# Fitting an antibody to a DUF302 protein, substitution by substitution

A glutamate on one helix of the target, a bacterial DUF302 domain-containing protein, lay within reach of both chains of the starting antibody Fv. Around it spread a mostly helical site, with acidic and amide side chains interspersed among valines and leucines. The structures and effects described here were computed, with none measured by experiment.

Target sequence: MQYIETSTKSVQEVVDTIKQIAPKYKFGVLNVSNMKEILNSKGFDFKEECQIIDICNPSIANDFLSADIAIACVLPCKITVYTQDNETMIILNSLVQLVDDVNPDLVEVAQNAQEELLKIIDEAK

Starting antibody: VH: EVQLVQSGAEVKKPGASVKVSCKASGYIIRVYLLHWVRQAPGQGLEWIGGILPENMRTKYRRKFQGRVTMTADTSTSTVYMELSSLRSEDTAVYYCTRLKSIPMENRTDYWGQGTLVTVSS VL: DVQVTQSPSSLSASVGDRVTITCRSSQSTLHSNGKNRVSWYLHKPGKAPQLLIYGASTRESGVPDRFSGSGSGTDFTLTISSLQPEDFATYYCLQEYTLLRTFGQGTKVEIK

This is the structural model for those sequences.
């Protein structure tokens, strides 16, 4: 299950806005992978913008990992911002679904994070 | 703000089915578990079951297994509960609710207004 | 199925009394994250149930200080330190698991 939004902003503008907004929702951006830059540095001619944002709420992550450290396999949450057909796209996999597949006992922990991530995206788009 | 608005009262005969709707607004319905709880006259609160609309996973109390079906339509933000093979003891007020769960400390309960279902011959 | 038993089933009390209601679960309520999956509700006829206490001991916002919860594992207690006129109601404990919820049978608190 995926959440997909569009924006009239550039990919970089959306990424920068997410970085600015995330602390307001108690999320930190741990890393941003610029896949266009990475692939071009490896000799490929990749033309689309694609930036992958690793985003984490430390309190929620602690609740997850303290309960079941194996849940780390679906963390941190990823927001991807990319170009398609000259539009900026924002995509997020459902944390609730990912957690339900691994450890259903933690679904309610995921609900809190999922709603806040969707608010961040809605504000940034 | 979060609201849960249920369909109106129903009168049914034994052996029939009833389908109660619960329309949610003010939040993203597919993210949260939604539960159904009933109270028969003179009785306590009784949990019937819940649904996770994100993947349509359901869990029902064992006594209702086989008679209850919960579904969701995320495009209309509506959850449904259907109870079949109705008996007079199924006469109750039926509530949909988004119950607070741990660790959601910054959330609260939201309850629908209730739907009276009367089963009489 | 988890079984949740409240005690007493009913009681009569006067304004100003200290009231204690207990709740026992057939299984541990402790989540692997260290929190107890128990809540307490107040219910009056014609109104939706009102959340009082969650996580066994944490008051919901706006709930008066006279309500307190305690306990761990399988045994929990709701205490009303000084009963007020608006506190005459039926009280329920609710145990949760993933997707699963179980109410106790209720404790009716009536005016003496």
């Amino acid at each position: 299950m995926q959440y997909i939004e569009t924006s009239t902003k550039s990919v970089q503008e959306v990424v920068d806005t997410i970085k600015q907004i995330a602390p307001k929702y108690k999320f930190g951006v741990l890393n941003v992978s610029n896949m266009k830059e990475i692939l071009n540095s490896k000799g490929f001619d990749f033309k689309e913008e694609c930036q992958i944002i690793d985003i984490c709420n430390p309190s929620i992550a602690n609740d997850f990992l303290s309960a079941d450290i194996a849940i780390a396999c679906v963390l941190p949450c990823k927001i991807t911002v990319y170009t398609q057909d000259n539009e900026t796209m924002i995509i997020l996999n459902s944390l609730v679904q990912l957690v339900d597949d691994v450890n259903p006992d933690l679904v309610e922990v995921a609900q809190n994070a999922q709603e806040e991530l969707l608010k961040i995206i809605d504000e940034a788009k | 703000e979060v609201q849960l608005v249920q369909s109106g009262a129903e009168v049914k005969k034994p052996g029939a089915s009833v389908k109660v709707s619960c329309k949610a607004s003010g939040y993203i319905i597919r993210v949260y578990l939604l539960h159904w709880v009933r109270q028969a006259p003179g009785q306590g609160l009784e949990w019937i079951g819940g649904i996770l609309p994100e993947n349509m996973r359901t869990k029902y109390r064992r006594k209702f297994q086989g008679r209850v079906t919960m579904t969701a339509d995320t495009s209309t933000s509506t959850v449904y509960m259907e109870l079949s093979s109705l008996r007079s003891e199924d006469t109750a007020v039926y509530y949909c609710t988004r119950l607070k769960s741990i660790p959601m400390e910054n959330r609260t309960d939201y309850w629908g207004q209730g739907t009276l279902v009367t089963v009489s011959s | 199925d988890v079984q949740v038993t409240q005690s007493p089933s009913s009681l009569s009390a006067s304004v100003g009394d200290r009231v204690t209601i207990t709740c026992r679960s057939s299984q541990s309520t402790l989540h692997s994250n260290g929190k107890n999956r128990v809540s307490w509700y107040l219910h009056k006829p014609g109104k939706a149930p009102q959340l009082l206490i969650y996580g066994a001991s944490t008051r919901e916002s706006g709930v008066p200080d006279r309500f307190s919860g305690s306990g761990s594992g399988t045994d929990f207690t709701l205490t009303i330190s000084s009963l007020q006129p608006e506190d005459f109601a039926t009280y329920y404990c609710l145990q949760e698991y993933t997707l699963l919820r179980t109410f106790g049978q209720g404790t009716k608190v009536e005016i003496k």

Antibody residues carry H: for the heavy chain or L: for the light chain, and target residues have no prefix. Numbering is sequential along each chain. Each step modified the working design, the best so far, and was compared with it.

## 1. H:V31→I + L:H31→F

Predicted binding after these substitutions was about the same. In CDR-H1, isoleucine kept valine's backbone hydrogen bond to Q111, while its packing shifted from Q111 and Q114 to Q114 and E115. In CDR-L1, phenylalanine traded histidine's hydrogen bond to the D105 backbone for contact with L106. Elsewhere, H:R107 lost both a salt bridge to E116 and an unfavorable approach to K119. Gains and losses may have cancelled, and the starting antibody remained the working design.

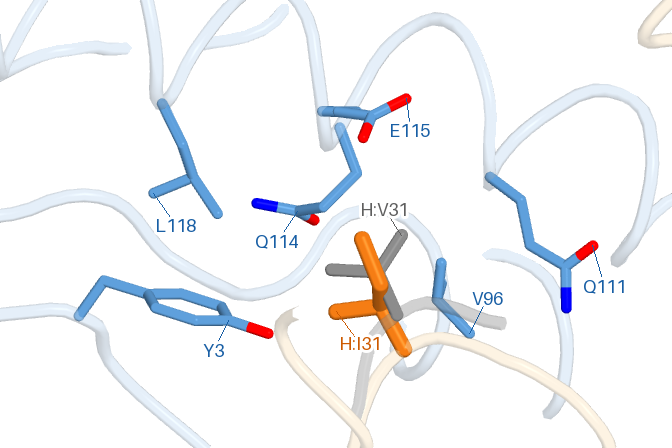
H:V31→I near Q111, Q114 and E115, with the old side chain gray, the new one orange and target residues blue. Here and below, any dashes link polar atoms that lie close in one sampled model; the discussion ignores those that don't recur across predictions.

## 2. L:N33→L + L:T98→W

The computed effect of this pair was detrimental. L:N33 had only grazed D63 and A67, but L:T98 in CDR-L3 had rested against P104 and hydrogen-bonded to D105. The variant could not be placed reliably, leaving its contacts unknown. Replacing a small hydroxyl-bearing residue with a bulky indole may have cost that bond and crowded the target loop. Neither substitution was kept.

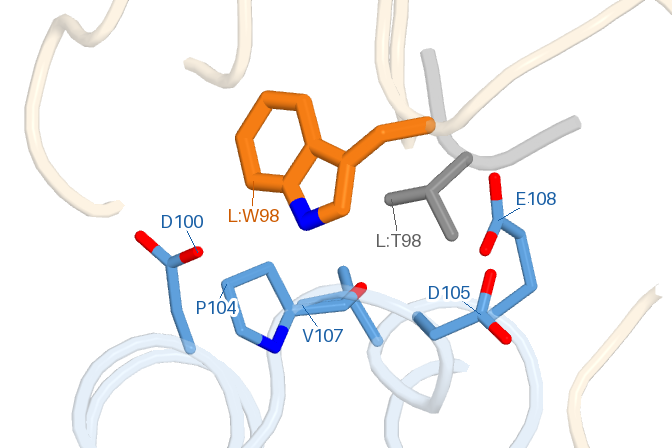
L:T98→W beside P104 and D105.

## 3. H:L52→R + H:P103→F

The verdict on these substitutions was that modelled binding worsened, and both were dropped. H:L52 in CDR-H2 had packed against V96, and H:P103 in CDR-H3 against V109. No dependable complex emerged. Arginine plausibly brought charge to a greasy contact, while removing proline may have altered the loop's shape.

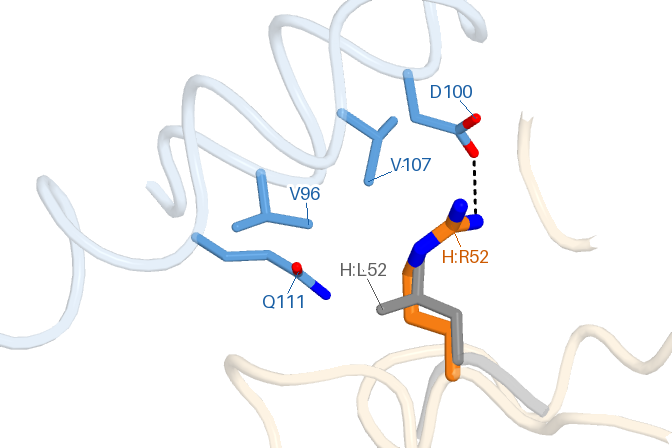
H:L52→R near V96, D100 and V107.

## 4. H:V31→R + H:N55→L

For complex formation, this pair meant a predicted loss. H:V31 had fitted against Q111 and Q114, while H:N55 in CDR-H2 had hydrogen-bonded to Q97 and D100. The new arrangement was uncertain, but leucine's side chain cannot form those bonds, and arginine may have been too long for valine's place. The working design stood.

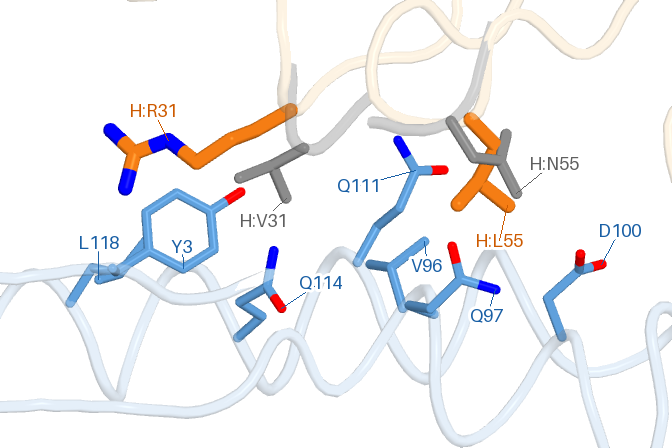
H:V31→R + H:N55→L with Q97, D100, Q111 and Q114.

## 5. H:Y32→H + H:R57→H

Given these two histidines, the antibody was expected to bind worse, so neither stayed. H:Y32 had lain against Q111 and hydrogen-bonded to E115, and H:R57 had formed a salt bridge with D100. Histidine is shorter than either and mostly uncharged at neutral pH. It probably replaced them poorly, though there was no trustworthy structure to check.

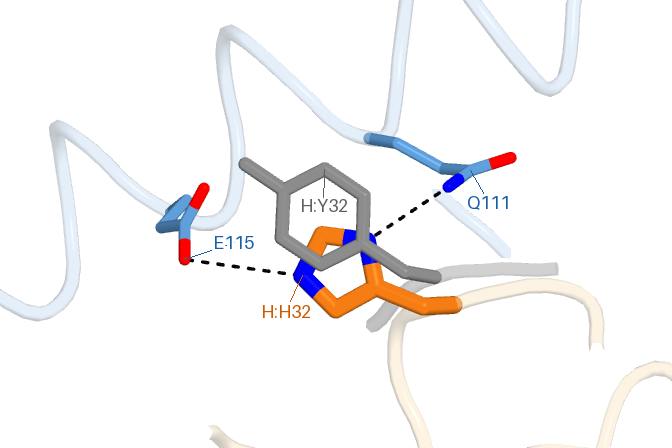
H:Y32→H beside Q111 and E115.

## 6. H:V31→I + H:S101→F + H:M104→Y + L:E96→K

These four substitutions greatly tightened the predicted grip. In CDR-L3, L:E96 had held a negative charge close to E108. Lysine reversed that charge, forming salt bridges with D105 and E108 and a hydrogen bond to the D105 backbone. In CDR-H3, H:M104 had only brushed the target, whereas tyrosine settled against D63 and V109.

H:F101 gave up serine's contact with E108 without finding a steady partner, and H:I31 packed against Q114 and E115. Nearby, H:L33 gained contact with V107 and a backbone hydrogen bond to Q111, while H:I28, H:P103 and H:R107 lost contacts.

Turning repulsion into attraction is an appealing explanation, but no substitution was tested alone. All four entered the working design.

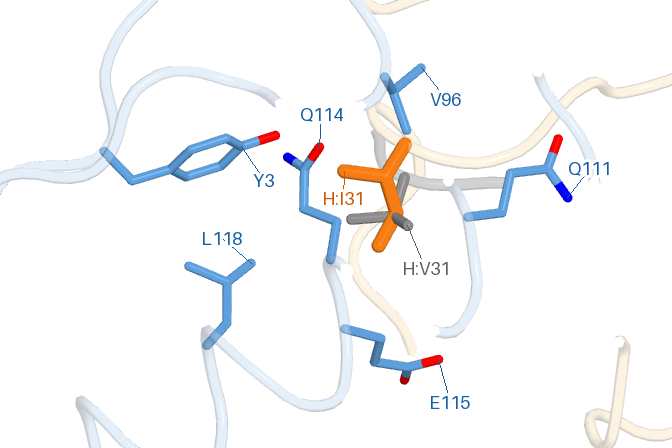
H:V31→I among Q111, Q114, E115 and L118.

## 7. H:R57→I + H:E105→K + H:N106→R + L:S32→M

Modelled binding after this set was far weaker, and it was discarded. H:E105 had sat near the like-charged E108 and H:N106 had skimmed N112, so positive charges there looked chemically reasonable. However, isoleucine could not preserve the H:R57 salt bridge to D100, and methionine replaced a serine hydrogen-bonded to the backbone of S66 and A67. Those costs may have dominated, although the variant's position was unresolved.

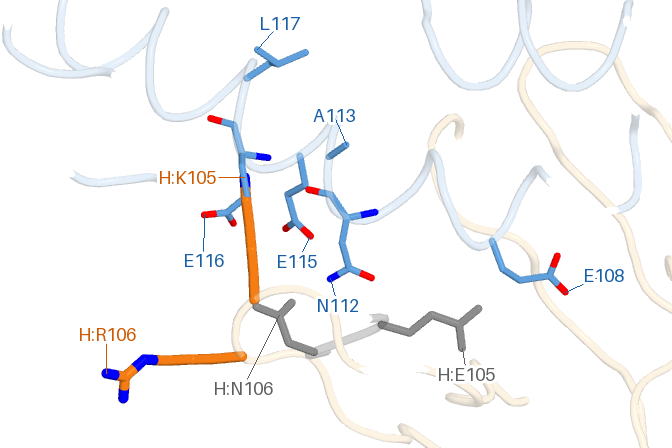
H:E105→K + H:N106→R near E108, N112 and E115, with the variant laid onto the earlier design's pose.

## 8. H:E54→P + L:S32→I

The predicted effect of this pair was severely detrimental. In CDR-H2, H:E54 had hydrogen-bonded to Y3 and S94 and packed against M1, S94 and Q97. Proline, lacking a polar side chain, kept only glancing contacts. L:I32 likewise lost serine's hydrogen bonds and touched the target lightly. Losing polar anchors on both chains could explain the decline, and the pair was rejected.

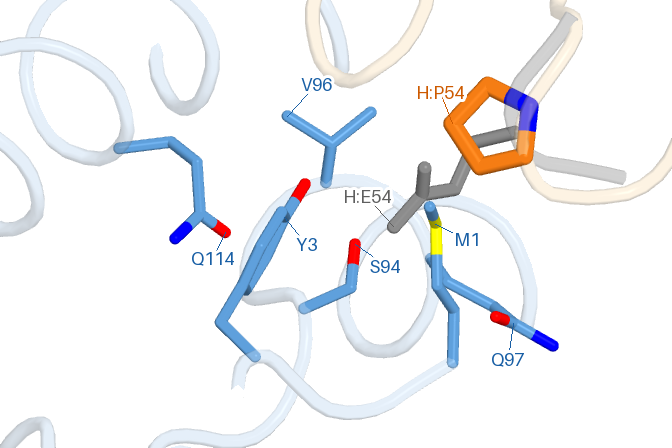
H:E54→P beside M1, Y3, S94 and Q97.

## 9. H:R30→N + H:E54→R

On this pair, the computed verdict was much worse binding. H:R30 in CDR-H1 had leaned on M1 and Y3, the same corner held by H:E54. No reliable placement was found. Asparagine may have been too short, while arginine could not accept hydrogen bonds as glutamate had. Neither was carried forward.

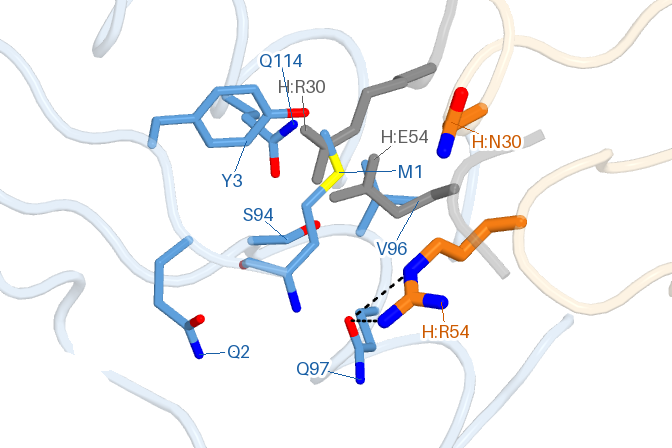
H:R30→N + H:E54→R around M1, Y3 and S94.

## 10. H:I31→Q + H:E105→Y

These substitutions brought a large predicted loss in complex formation and were set aside. Glutamine replaced a compact hydrophobic residue lying against Q114 and E115. Tyrosine removed a negative charge near E108, but H:E105 had also packed against that residue. Poorer fit may have outweighed any electrostatic relief, though the modelled complex was too uncertain to tell.

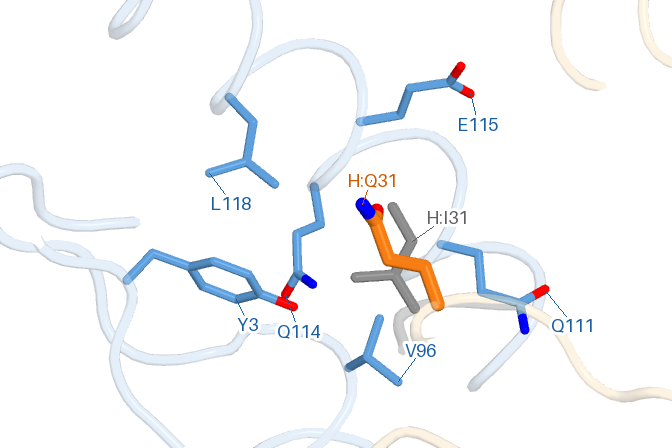
H:I31→Q near Q111, Q114 and E115.

## 11. H:Y104→A + H:R107→S + L:K96→E + L:T98→R

With this set, the antibody was expected to bind less well. Alanine lost tyrosine's packing against D63 and V109, and serine lost the salt bridge to E115. Glutamate at L:96 faced D105 and E108 with like charge, and L:R37 also lost its bridge to D105. L:R98 found no lasting partner, suggesting that positive charge needed precise placement. The working design was unchanged.

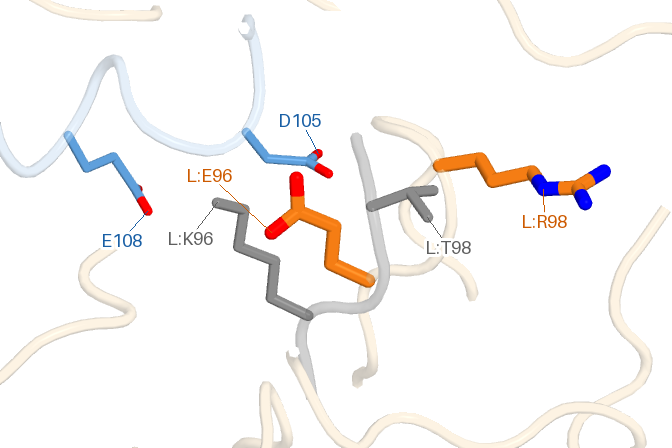
L:K96→E + L:T98→R with D105 and E108.

## 12. H:L52→F + H:R107→K + L:N33→S + L:R101→K

Altered in these four places, the antibody had a looser predicted grip. Phenylalanine retained leucine's contacts with V96, D100 and V107, the lysines kept the bridges to E115 and E108, and L:S33 stayed peripheral. These local contacts explained little. The cost may have arisen elsewhere: despite some new packing, the H:E54 bond to Y3, the H:Y104 contact with D63 and the L:R37 bridge to D105 disappeared. The set was dropped.

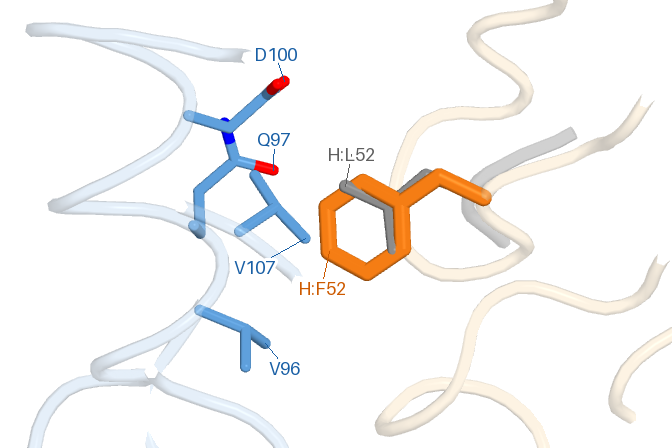
H:L52→F among V96, D100 and V107.

## 13. H:L52→I + H:R107→S

Computed binding after this pair was weaker, and neither was retained. Isoleucine branches closer to the backbone than leucine, and it only grazed V96 and D100, losing V107 altogether. Serine again gave up the bridge to E115. Either loss could have mattered.

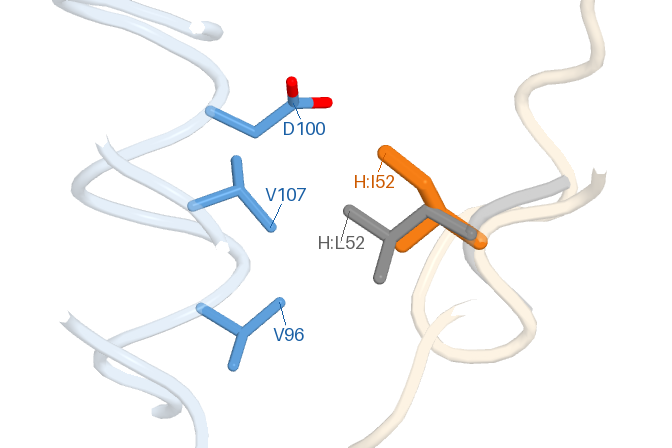
H:L52→I beside V96, D100 and V107.

## 14. H:I102→L + L:S32→I

The modelled effect of this pair was favorable, and both joined the working design. L:I32 exchanged serine's hydrogen bonds for packing against D63, while neighboring L:N33 gained a hydrogen bond to D63 and L:R37 gained one to the D105 backbone. In CDR-H3, H:L102 just reached V109, where isoleucine had made no stable contact.

CDR-L1 may have settled into a better position. Because L:S32→I also appeared in step 8, that decline more likely came from H:E54→P, although the accompanying substitutions differed.

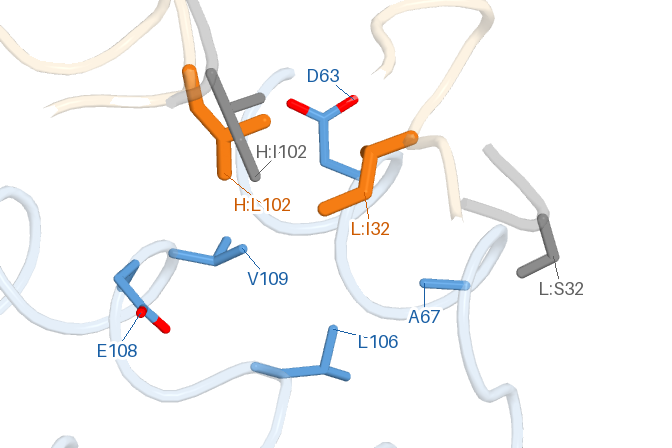
H:I102→L + L:S32→I near D63, A67 and V109, with the old binder laid onto the new pose.

## 15. H:I31→N + H:L52→M + H:Y104→W + L:T98→Y

The verdict on these four was sharply worsened predicted binding, so none was kept. The heavy-chain substitutions all replaced packing residues: H:I31 against Q114 and E115, H:L52 against V96, D100 and V107, and H:Y104 against D63 and V109. Tyrosine also added bulk near D105. Disrupted fit seemed plausible, but without a credible structure the cause stayed open.

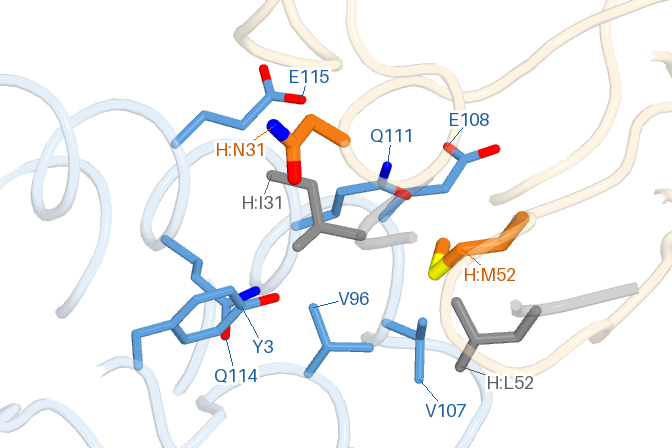
H:I31→N + H:L52→M with V96, V107, Q114 and E115.

## What this target wants from a binder

The best design came from step 14 and carried H:V31→I + H:S101→F + H:I102→L + H:M104→Y + L:S32→I + L:E96→K. It was predicted to bind far better than the start, with moderate confidence in its interface.

Final antibody: VH: EVQLVQSGAEVKKPGASVKVSCKASGYIIRIYLLHWVRQAPGQGLEWIGGILPENMRTKYRRKFQGRVTMTADTSTSTVYMELSSLRSEDTAVYYCTRLKFLPYENRTDYWGQGTLVTVSS VL: DVQVTQSPSSLSASVGDRVTITCRSSQSTLHINGKNRVSWYLHKPGKAPQLLIYGASTRESGVPDRFSGSGSGTDFTLTISSLQPEDFATYYCLQKYTLLRTFGQGTKVEIK

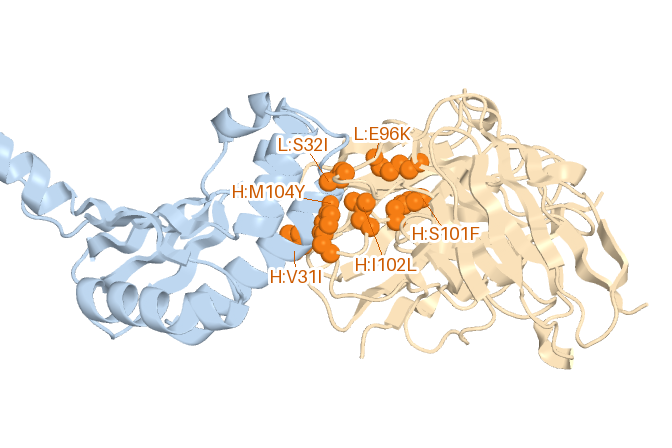
The final complex, with the target pale blue, the antibody pale orange and side chains differing from the start as orange spheres.

The predictions favored positive side chains placed directly against the target's acids: L:K96 at D105 and E108, L:R37 at D105, L:R101 at E108 and H:R57 at D100. Around these, they favored well-fitted packing from leucine at H:52, tyrosine at H:104 and compact hydrophobic residues at H:31 and L:32. Polar side chains completed the interface, with H:E54 bonding to Y3 and S94, H:N55 to Q97 and D100, H:Y32 to E115 and L:N33 to D63.

They argued against an acid at L:96, polar replacements at H:31, large residues at L:98, replacing leucine at H:52 and removing the polar anchors of CDR-H2. Since every step combined substitutions, these preferences for individual positions remain inferences.